The starting design is a nanobody (VHH) modeled against a DUF86 domain-containing protein from Dictyoglomus. All structures here are computed, and every verdict on binding is a prediction from the modeled interface, not a measurement.

Target: MIVKDRVKKLEEIINTLEELKNRFSLEDIKRNKITQWALKYGIYLCITGIGEIACGIIDERKLGNAKNYKECIALLGDNNILDKSSVEKLISYINIREMLKRSYIDVDLEKLYLLTEKLDFFKDLISKFKNFV

Starting nanobody: EVQLVESGGGLVQAGGSLRLSCAASGSISEDSSVGWYRQAPGKQRVVVASIFVLDVTLYSNSVKGRFTISRDNAKNTVYLQMNSLKPEDTAVYYCWLNVGFRSDYWGQGTQVTVSS

Computed backbone of the complex, before any changes:
């Protein structure tokens, strides 16, 4: 899948998370397991999509060798595509994704919900990525 | 590089409380990930609690409701308040800090022993 297609898919994921946020309050989500799964998996897919796009840019532009999403994001920083603050923030999001994969980890739903209030950061990131497609 | 030093461990009876502290030699930003891991004898080191960007907090199921992670970035310190301690919580507790791809830092650990 080329980077352009991955960006389009990420936009669809972000739009779905916005719909979830607009249709359900945090209290609604706390009472409904199905919406909790949708929130958790939607966040997981969003962060995964960012990692896939980062690695796609690295590969298409021959910007280095990377073994995982964190390496890909670091290389975007090394090549001045992302600033240091953005790289640190994305690494922290990758850490969240890694923890969400673990069955013995529980997340404070209120805190996870805060990520849906920061979707503008992800949209700005997409705009930057589109400059490289 | 950043050095992490844990303190506050010790021997406590079941049902008791302890507060662990982790002093960092460098700045902890709000974008940094911080956490506590523990390792019981003969077991793998596993996550206990973590704070990520936007204060996203995660707890292992075994400690949720009993342990509280917090941080004071002005003091470069991470805390773990441990209440209602159980013998199963006996382990070496390690502070963890991540500030970037190759910037994982670990403390030397502090022993927590919970007697029945």
């Amino acid at each position: 899948m080329i980077v352009k297609d991955r960006v389009k898919k990420l936009e669809e994921i972000i739009n779905t998370l916005e719909e979830l946020k607009n249709r359900f309050s945090l209290e609604d989500i706390k009472r409904n397991k199905i919406t909790q799964w949708a929130l958790k998996y939607g966040i997981y897919l969003c962060i995964t999509g960012i990692g896939e796009i980062a690695c796609g840019i690295i590969d298409e532009r021959k910007l280095g060798n990377a073994k995982n999403y964190k390496e890909c994001i670091a290389l975007l920083g090394d090549n001045n595509i992302l600033d240091k603050s953005s790289v640190e923030k994305l690494i922290s999001y990758i850490n969240i994704r890694e923890m969400l994969k673990r069955s013995y980890i529980d997340v404070d739903l209120e805190k996870l919900y805060l990520l849906t209030e920061k979707l503008d950061f992800f949209k700005d990131l997409i705009s930057k990525f589109k400059n490289f497609v | 590089e950043v050095q992490l030093v844990e303190s506050g461990g010790g021997l406590v009876q079941a049902g008791g409380s302890l507060r662990l502290s982790c002093a960092a030699s460098g700045s902890i930003s709000e974008d940094s990930s911080v956490g506590w891991y523990r390792q019981a004898p003969g077991k793998q080191r596993v996550v206990v609690a973590s704070i990520f960007v936007l204060d996203v907090t995660l707890y292992s199921n075994s400690v949720k409701g009993r342990f509280t992670i917090s941080r004071d970035n002005a003091k470069n310190t991470v805390y773990l308040q441990m209440n209602s301690l159980k013998p199963e919580d006996t382990a070496v507790y390690y502070c963890w800090l991540n500030v970037g791809f190759r910037s994982d830092y670990w403390g030397q650990g502090t022993q927590v022993t919970v007697s029945s």

Numbering is sequential along each chain, not by an antibody scheme. The nanobody lays CDR2 against the target's helices, with F52, V53, L54 and V56 on a largely nonpolar surface. Its residues 57 to 61 run alongside the target's Y104 to D108, pairing backbone to backbone. CDR1 sits by the target's E88 and S92, while CDR3 reaches the target's N95 and the patch around K70.

Each mutant is built on the template, meaning the best design so far, and compared with it. Replacements always refer to the nanobody.

## Mutant 1: F52N

F52 in CDR2 rests against the target's N95, I96 and M99. With asparagine there, predicted affinity falls sharply, and the model no longer places the nanobody reliably. A small amide probably cannot stand in for an aromatic ring covering isoleucine and methionine.

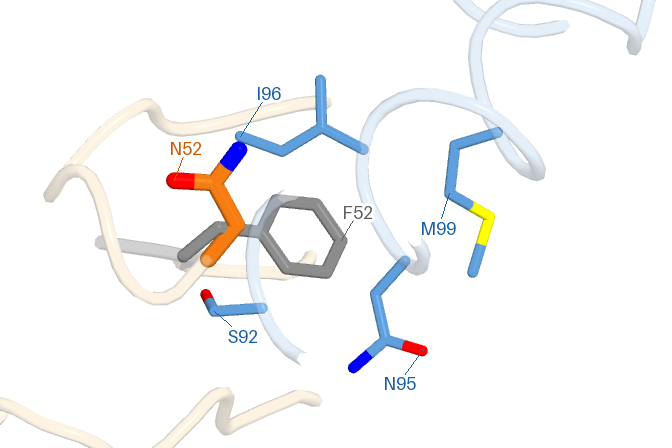
F52N, overlaid on the template's pose near target N95, I96 and M99, with the old side chain gray, the new one orange and target residues blue. Throughout, dashed lines are the polar contacts of just the one model drawn; only those that persist from model to model count as bonds in the text.

## Mutant 2: V56L

V56, also in CDR2, touches the target's I96, K111 and L115. Leucine lowers predicted affinity. It keeps those neighbors and reaches target L112, and hydrogen bonds appear from binder S32 to target E88 and from binder D55 to target K111. However, binder T57 loses its backbone bond to target D108, so the longer side chain may be pushing the paired backbones apart.

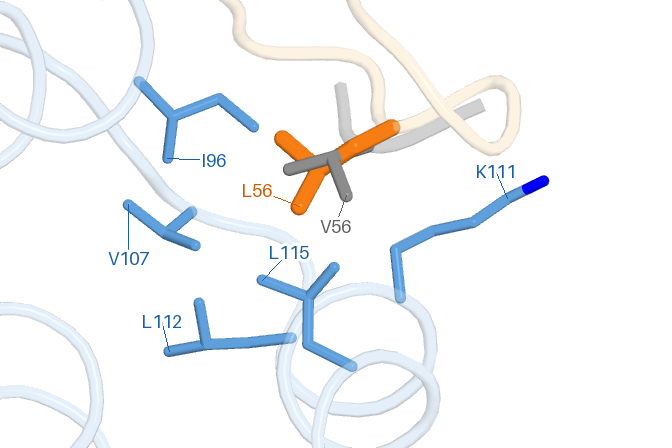
V56L among target I96, V107, K111, L112 and L115.

## Mutant 3: S50D

S50 in CDR2 only grazes the target's M99. Predicted affinity drops steeply with aspartate, and no dependable binding pose emerges. The likely cost is burying a charge beside a nonpolar side chain. A residue with little contact can still be hard to replace.

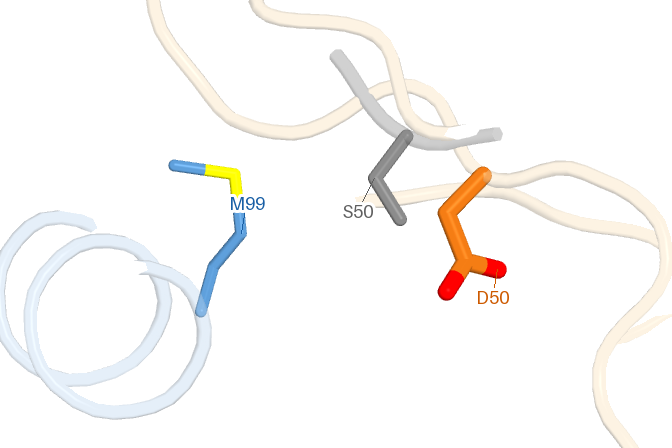
S50D beside target M99.

## Mutant 4: D31N and G100Y

D31 in CDR1 lies against the target's K89 and the like-charged E88, while G100 in CDR3 just brushes target I91. Together the replacements bring a large fall in predicted affinity and leave the pose uncertain. Tyrosine may crowd the interface or disturb a loop shape that needs glycine, but neither change is tested alone.

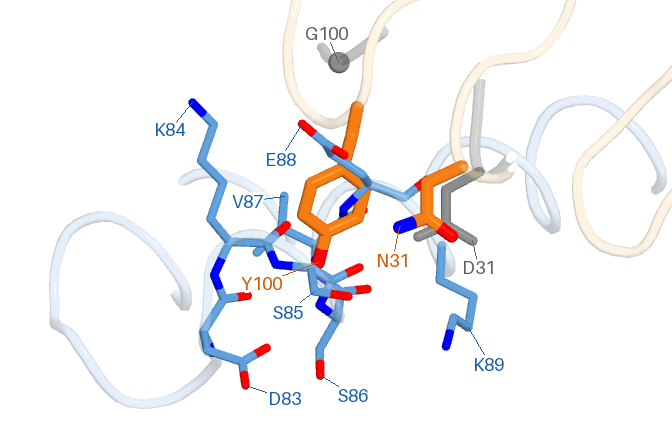
The D31N and G100Y mutant, overlaid on the template's pose near target D83 to K89.

## Mutant 5: F101V

F101 in CDR3 leans on the target's K70, E71 and A74. Predicted affinity rises with valine, and this mutant becomes the template. V101 keeps K70 and E71 but gives up A74. Elsewhere, binder S32 gains a hydrogen bond to target E88, and binder V56 slips off target L115. A smaller side chain may settle more easily against this charged patch, though the contacts offer no clear explanation.

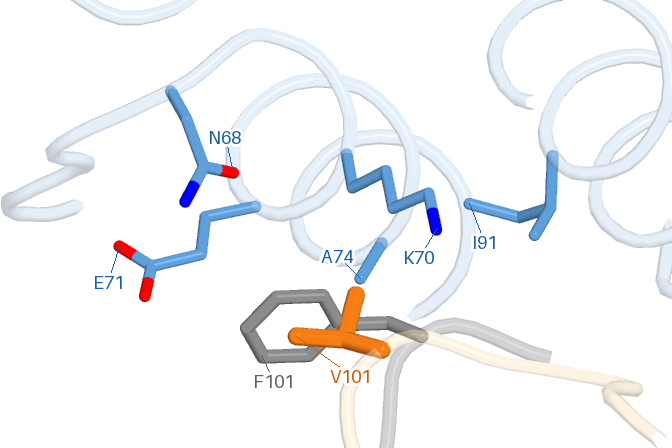
F101V near target K70, E71 and A74.

## Mutant 6: S32Q

In the new template, S32 of CDR1 hydrogen-bonds to the target's E88 through both backbone and side chain. Glutamine leaves predicted affinity about level, so serine stays. Q32 makes only glancing contact with target E88 and S92, while binder V56 regains target L115. The lost bonds may be worth little, as is common where water competes for them.

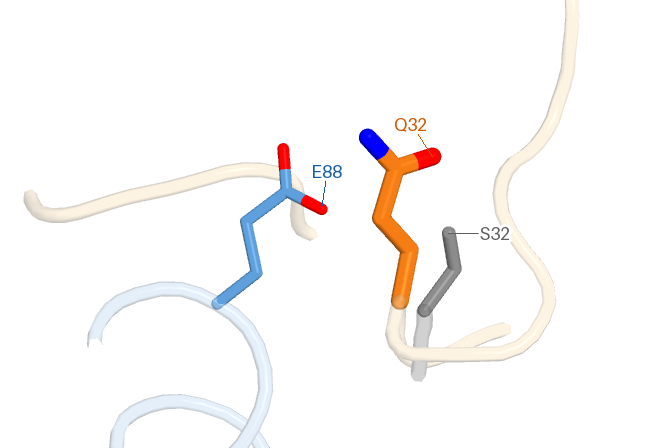
S32Q next to target E88.

## Mutant 7: D31R

This replacement reverses the charge of D31, which touches the target's E88 and K89. Predicted affinity falls. R31 forms a salt bridge with E88 and extends to target S85, but binder S29 and S32 both lose their hydrogen bonds to E88. Arginine seems to displace existing partners, and it also puts a positive charge near target K89.

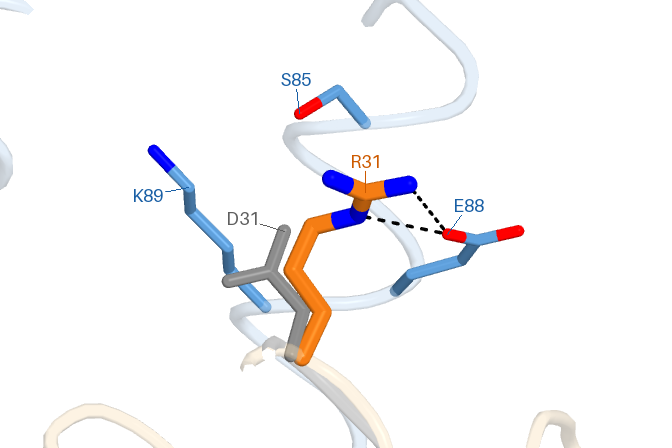
D31R with target S85, E88 and K89.

## Mutant 8: S32I and Y59N

S32 bonds to the target's E88, and Y59 in CDR2 pairs its backbone with target D106. The combination lowers predicted affinity. N59 preserves the backbone bond and binder V56 regains target L115, but I32 finds no stable contact. Glutamine also gave up the E88 bonds with no clear penalty, so their loss is not a sufficient explanation. A branched, nonpolar residue may suit this polar spot poorly, though the pair cannot establish that.

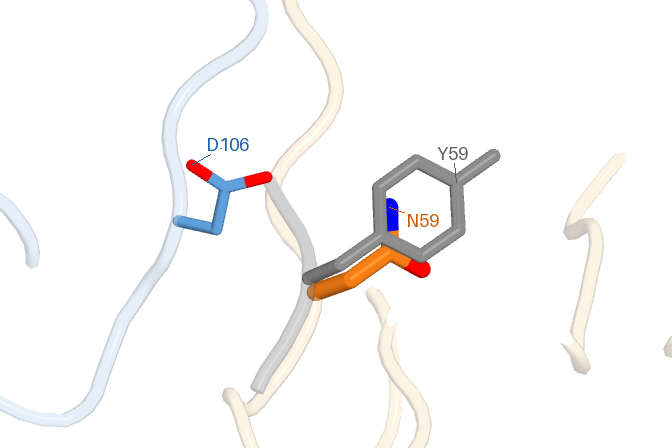
Y59N, one of this mutant's replacements, beside target D106.

## Mutant 9: T57R

T57 in CDR2 meets the target through a backbone hydrogen bond with D108. With arginine, predicted affinity goes down. That bond survives, and the binder even adds contacts: D55 forms a salt bridge with target K111, the D31 backbone bonds to target S92, and V56 touches target L115. None of this accounts for the decline.

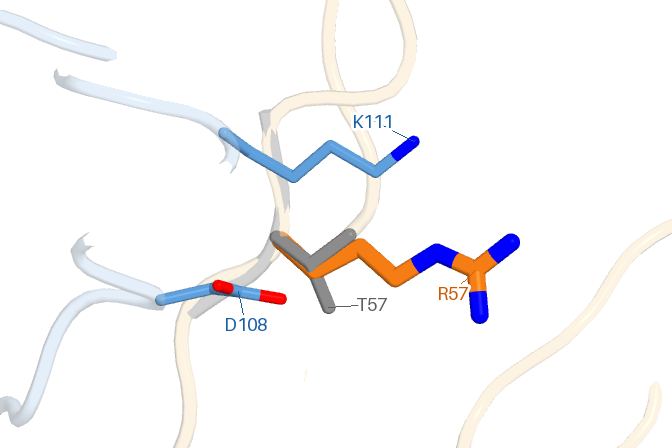
T57R near target D108 and K111.

## Mutant 10: T57I

The same threonine, paired with target D108, now becomes isoleucine. Predicted affinity falls here too, although the backbone bond holds and binder V56 touches target L115. Isoleucine keeps threonine's strand-friendly branching, so branching is evidently not enough. Both replacements are larger and lack the hydroxyl, which suggests that a small polar residue fits best.

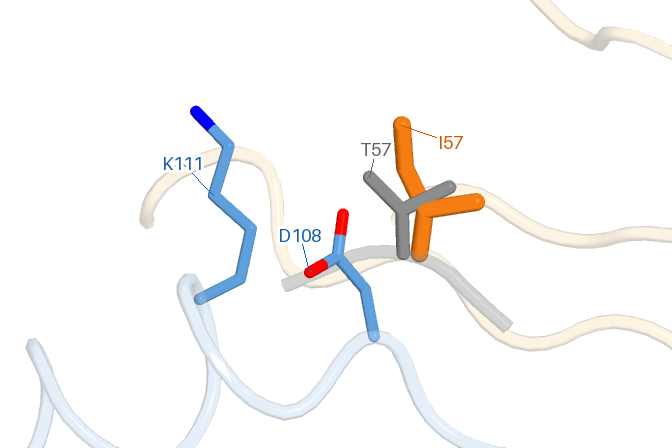
T57I near target D108 and K111.

## Mutant 11: Y59A

Alanine removes the ring from Y59, whose backbone bonds to the target's D106. Predicted affinity is essentially unchanged, and the template keeps tyrosine. A59 makes the same bond, so this position appears to contribute through its main chain.

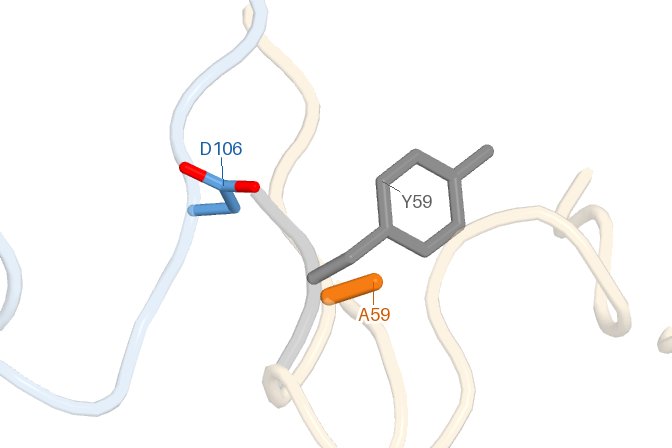
Y59A beside target D106.

## Mutant 12: N98M

N98 in CDR3 hydrogen-bonds to the target's N95. Methionine sends predicted affinity far down, with no trustworthy pose remaining. It cannot reproduce the amide's hydrogen bonding, and its extra length may crowd the site. Target N95 also meets binder S33, F52 and W96 in the starting design, so a mismatch here could unsettle all the CDRs.

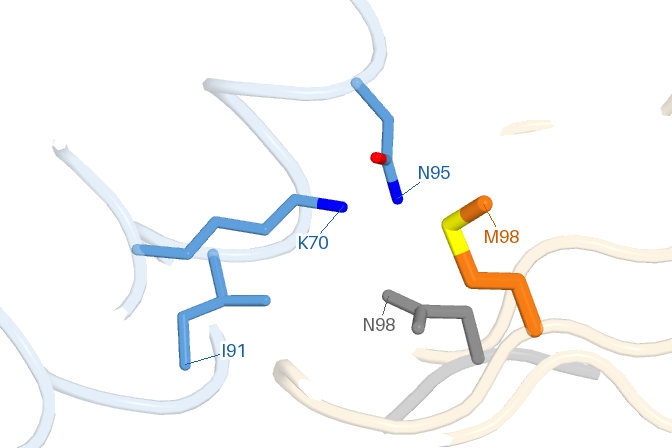
N98M near target K70, I91 and N95.

## Mutant 13: L58Y

L58 in CDR2 nestles against the target's M99, I105 and V107. Predicted affinity declines with tyrosine. Y58 keeps M99 but trades I105 and V107 for target D106. Binder N61 loses its backbone pairing with target Y104, and binder V47 and D55 lose touch with target M99 and K111, respectively. The ring is probably too bulky to let the chains lie close together.

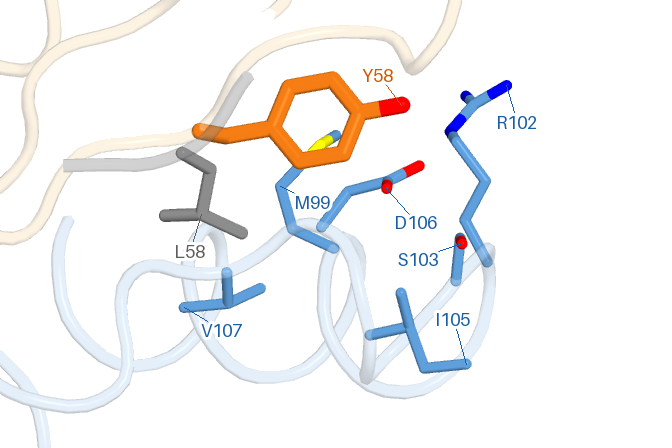
L58Y near target M99, I105, D106 and V107.

## Mutant 14: L54D and V99R

L54 in CDR2 contacts the target's L115 and K118, and V99 in CDR3 sits just within reach of target E88. Predicted affinity rises, and both replacements enter the template. D54 keeps the old contacts while adding a salt bridge to K118 and a hydrogen bond to target Y93. R99 still only skims E88, and binder V56 regains target L115. The contacts point to aspartate as the likelier contributor, but the two changes are never separated.

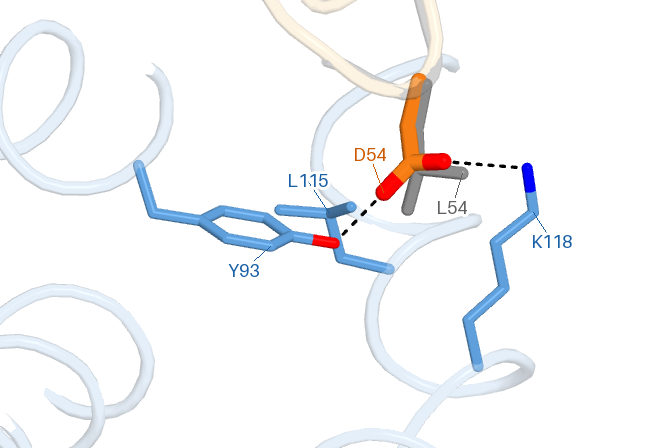
L54D with target Y93, L115 and K118.

## Mutant 15: L58A

L58, which lies against the target's M99, I105 and V107, is now trimmed to alanine. The result is a rise in predicted affinity, making this the template. A58 retains M99 and V107 but lets go of I105, while binder V56 takes over from D55 in touching target K111. Taken with the tyrosine result, this suggests that space is tight and a small side chain lets the paired backbones settle.

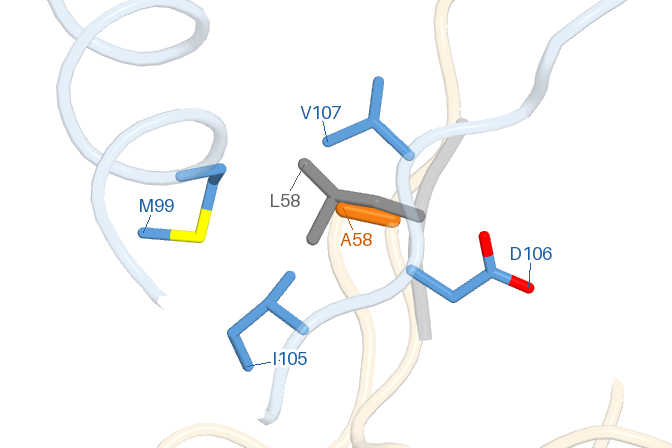
L58A near target M99, I105 and V107.

## Mutant 16: Y59N

Y59, still backbone-bonded to the target's D106, becomes asparagine with no accompanying change. Predicted affinity holds about steady, and the template stays as it is. The bond persists, as it did with alanine. This makes S32I the likelier cause of the fall in mutant 8, although the template has changed since then.

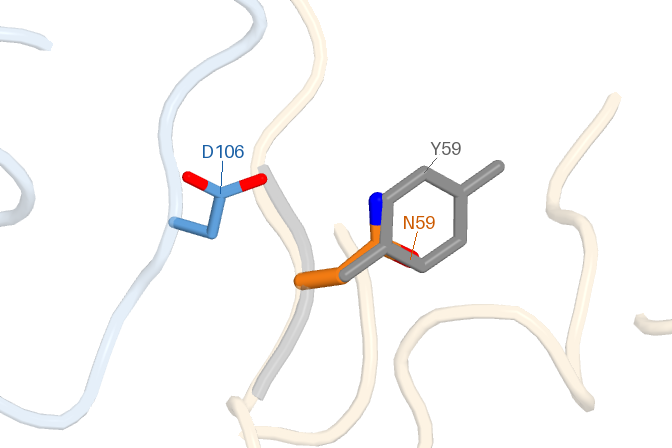
Y59N beside target D106.

## The final design

The best design is mutant 15, which carries L54D, L58A, V99R and F101V. Its predicted affinity is far above that of the start, and its interface is modeled with confidence.

Final nanobody: EVQLVESGGGLVQAGGSLRLSCAASGSISEDSSVGWYRQAPGKQRVVVASIFVDDVTAYSNSVKGRFTISRDNAKNTVYLQMNSLKPEDTAVYYCWLNRGVRSDYWGQGTQVTVSS

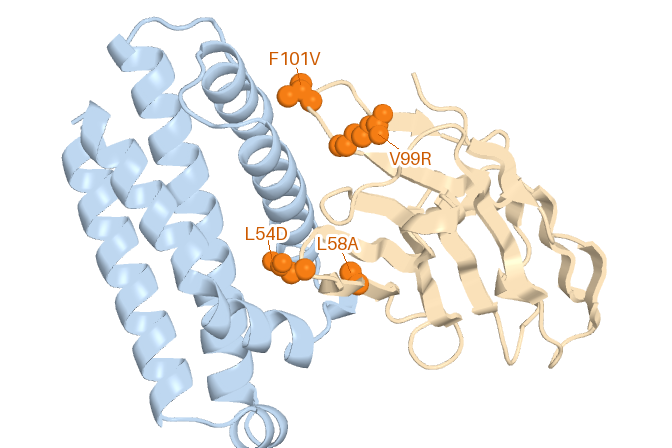
The whole final complex, with the target pale blue, the nanobody pale orange and the side chains that differ from the start as orange spheres.

## What this target wants

The predictions favor a nonpolar center with well-matched polar partners around it. Binder F52 should keep its ring over target I96 and M99, with V56 alongside, and the binder's S33 and N98 should keep their hydrogen bonds to target N95. A charge at binder position 50, a small polar residue at 52 and methionine at 98 each bring large predicted losses.

The backbone pairing with the target's Y104 to D108 is favored with compact binder side chains: valine at 56, threonine at 57 and alanine at 58. Every enlargement tried at those positions lowers predicted affinity, while position 59 accepts tyrosine, alanine or asparagine.

Around the edge, the models prefer valine to phenylalanine at binder position 101. They also favor aspartate at 54, facing target Y93 and K118, together with arginine at 99, near target E88. Arginine at binder position 31 or 57 is best avoided. Both bring a new salt bridge to the interface and still lower predicted affinity, so judge any added contact by how the whole interface responds.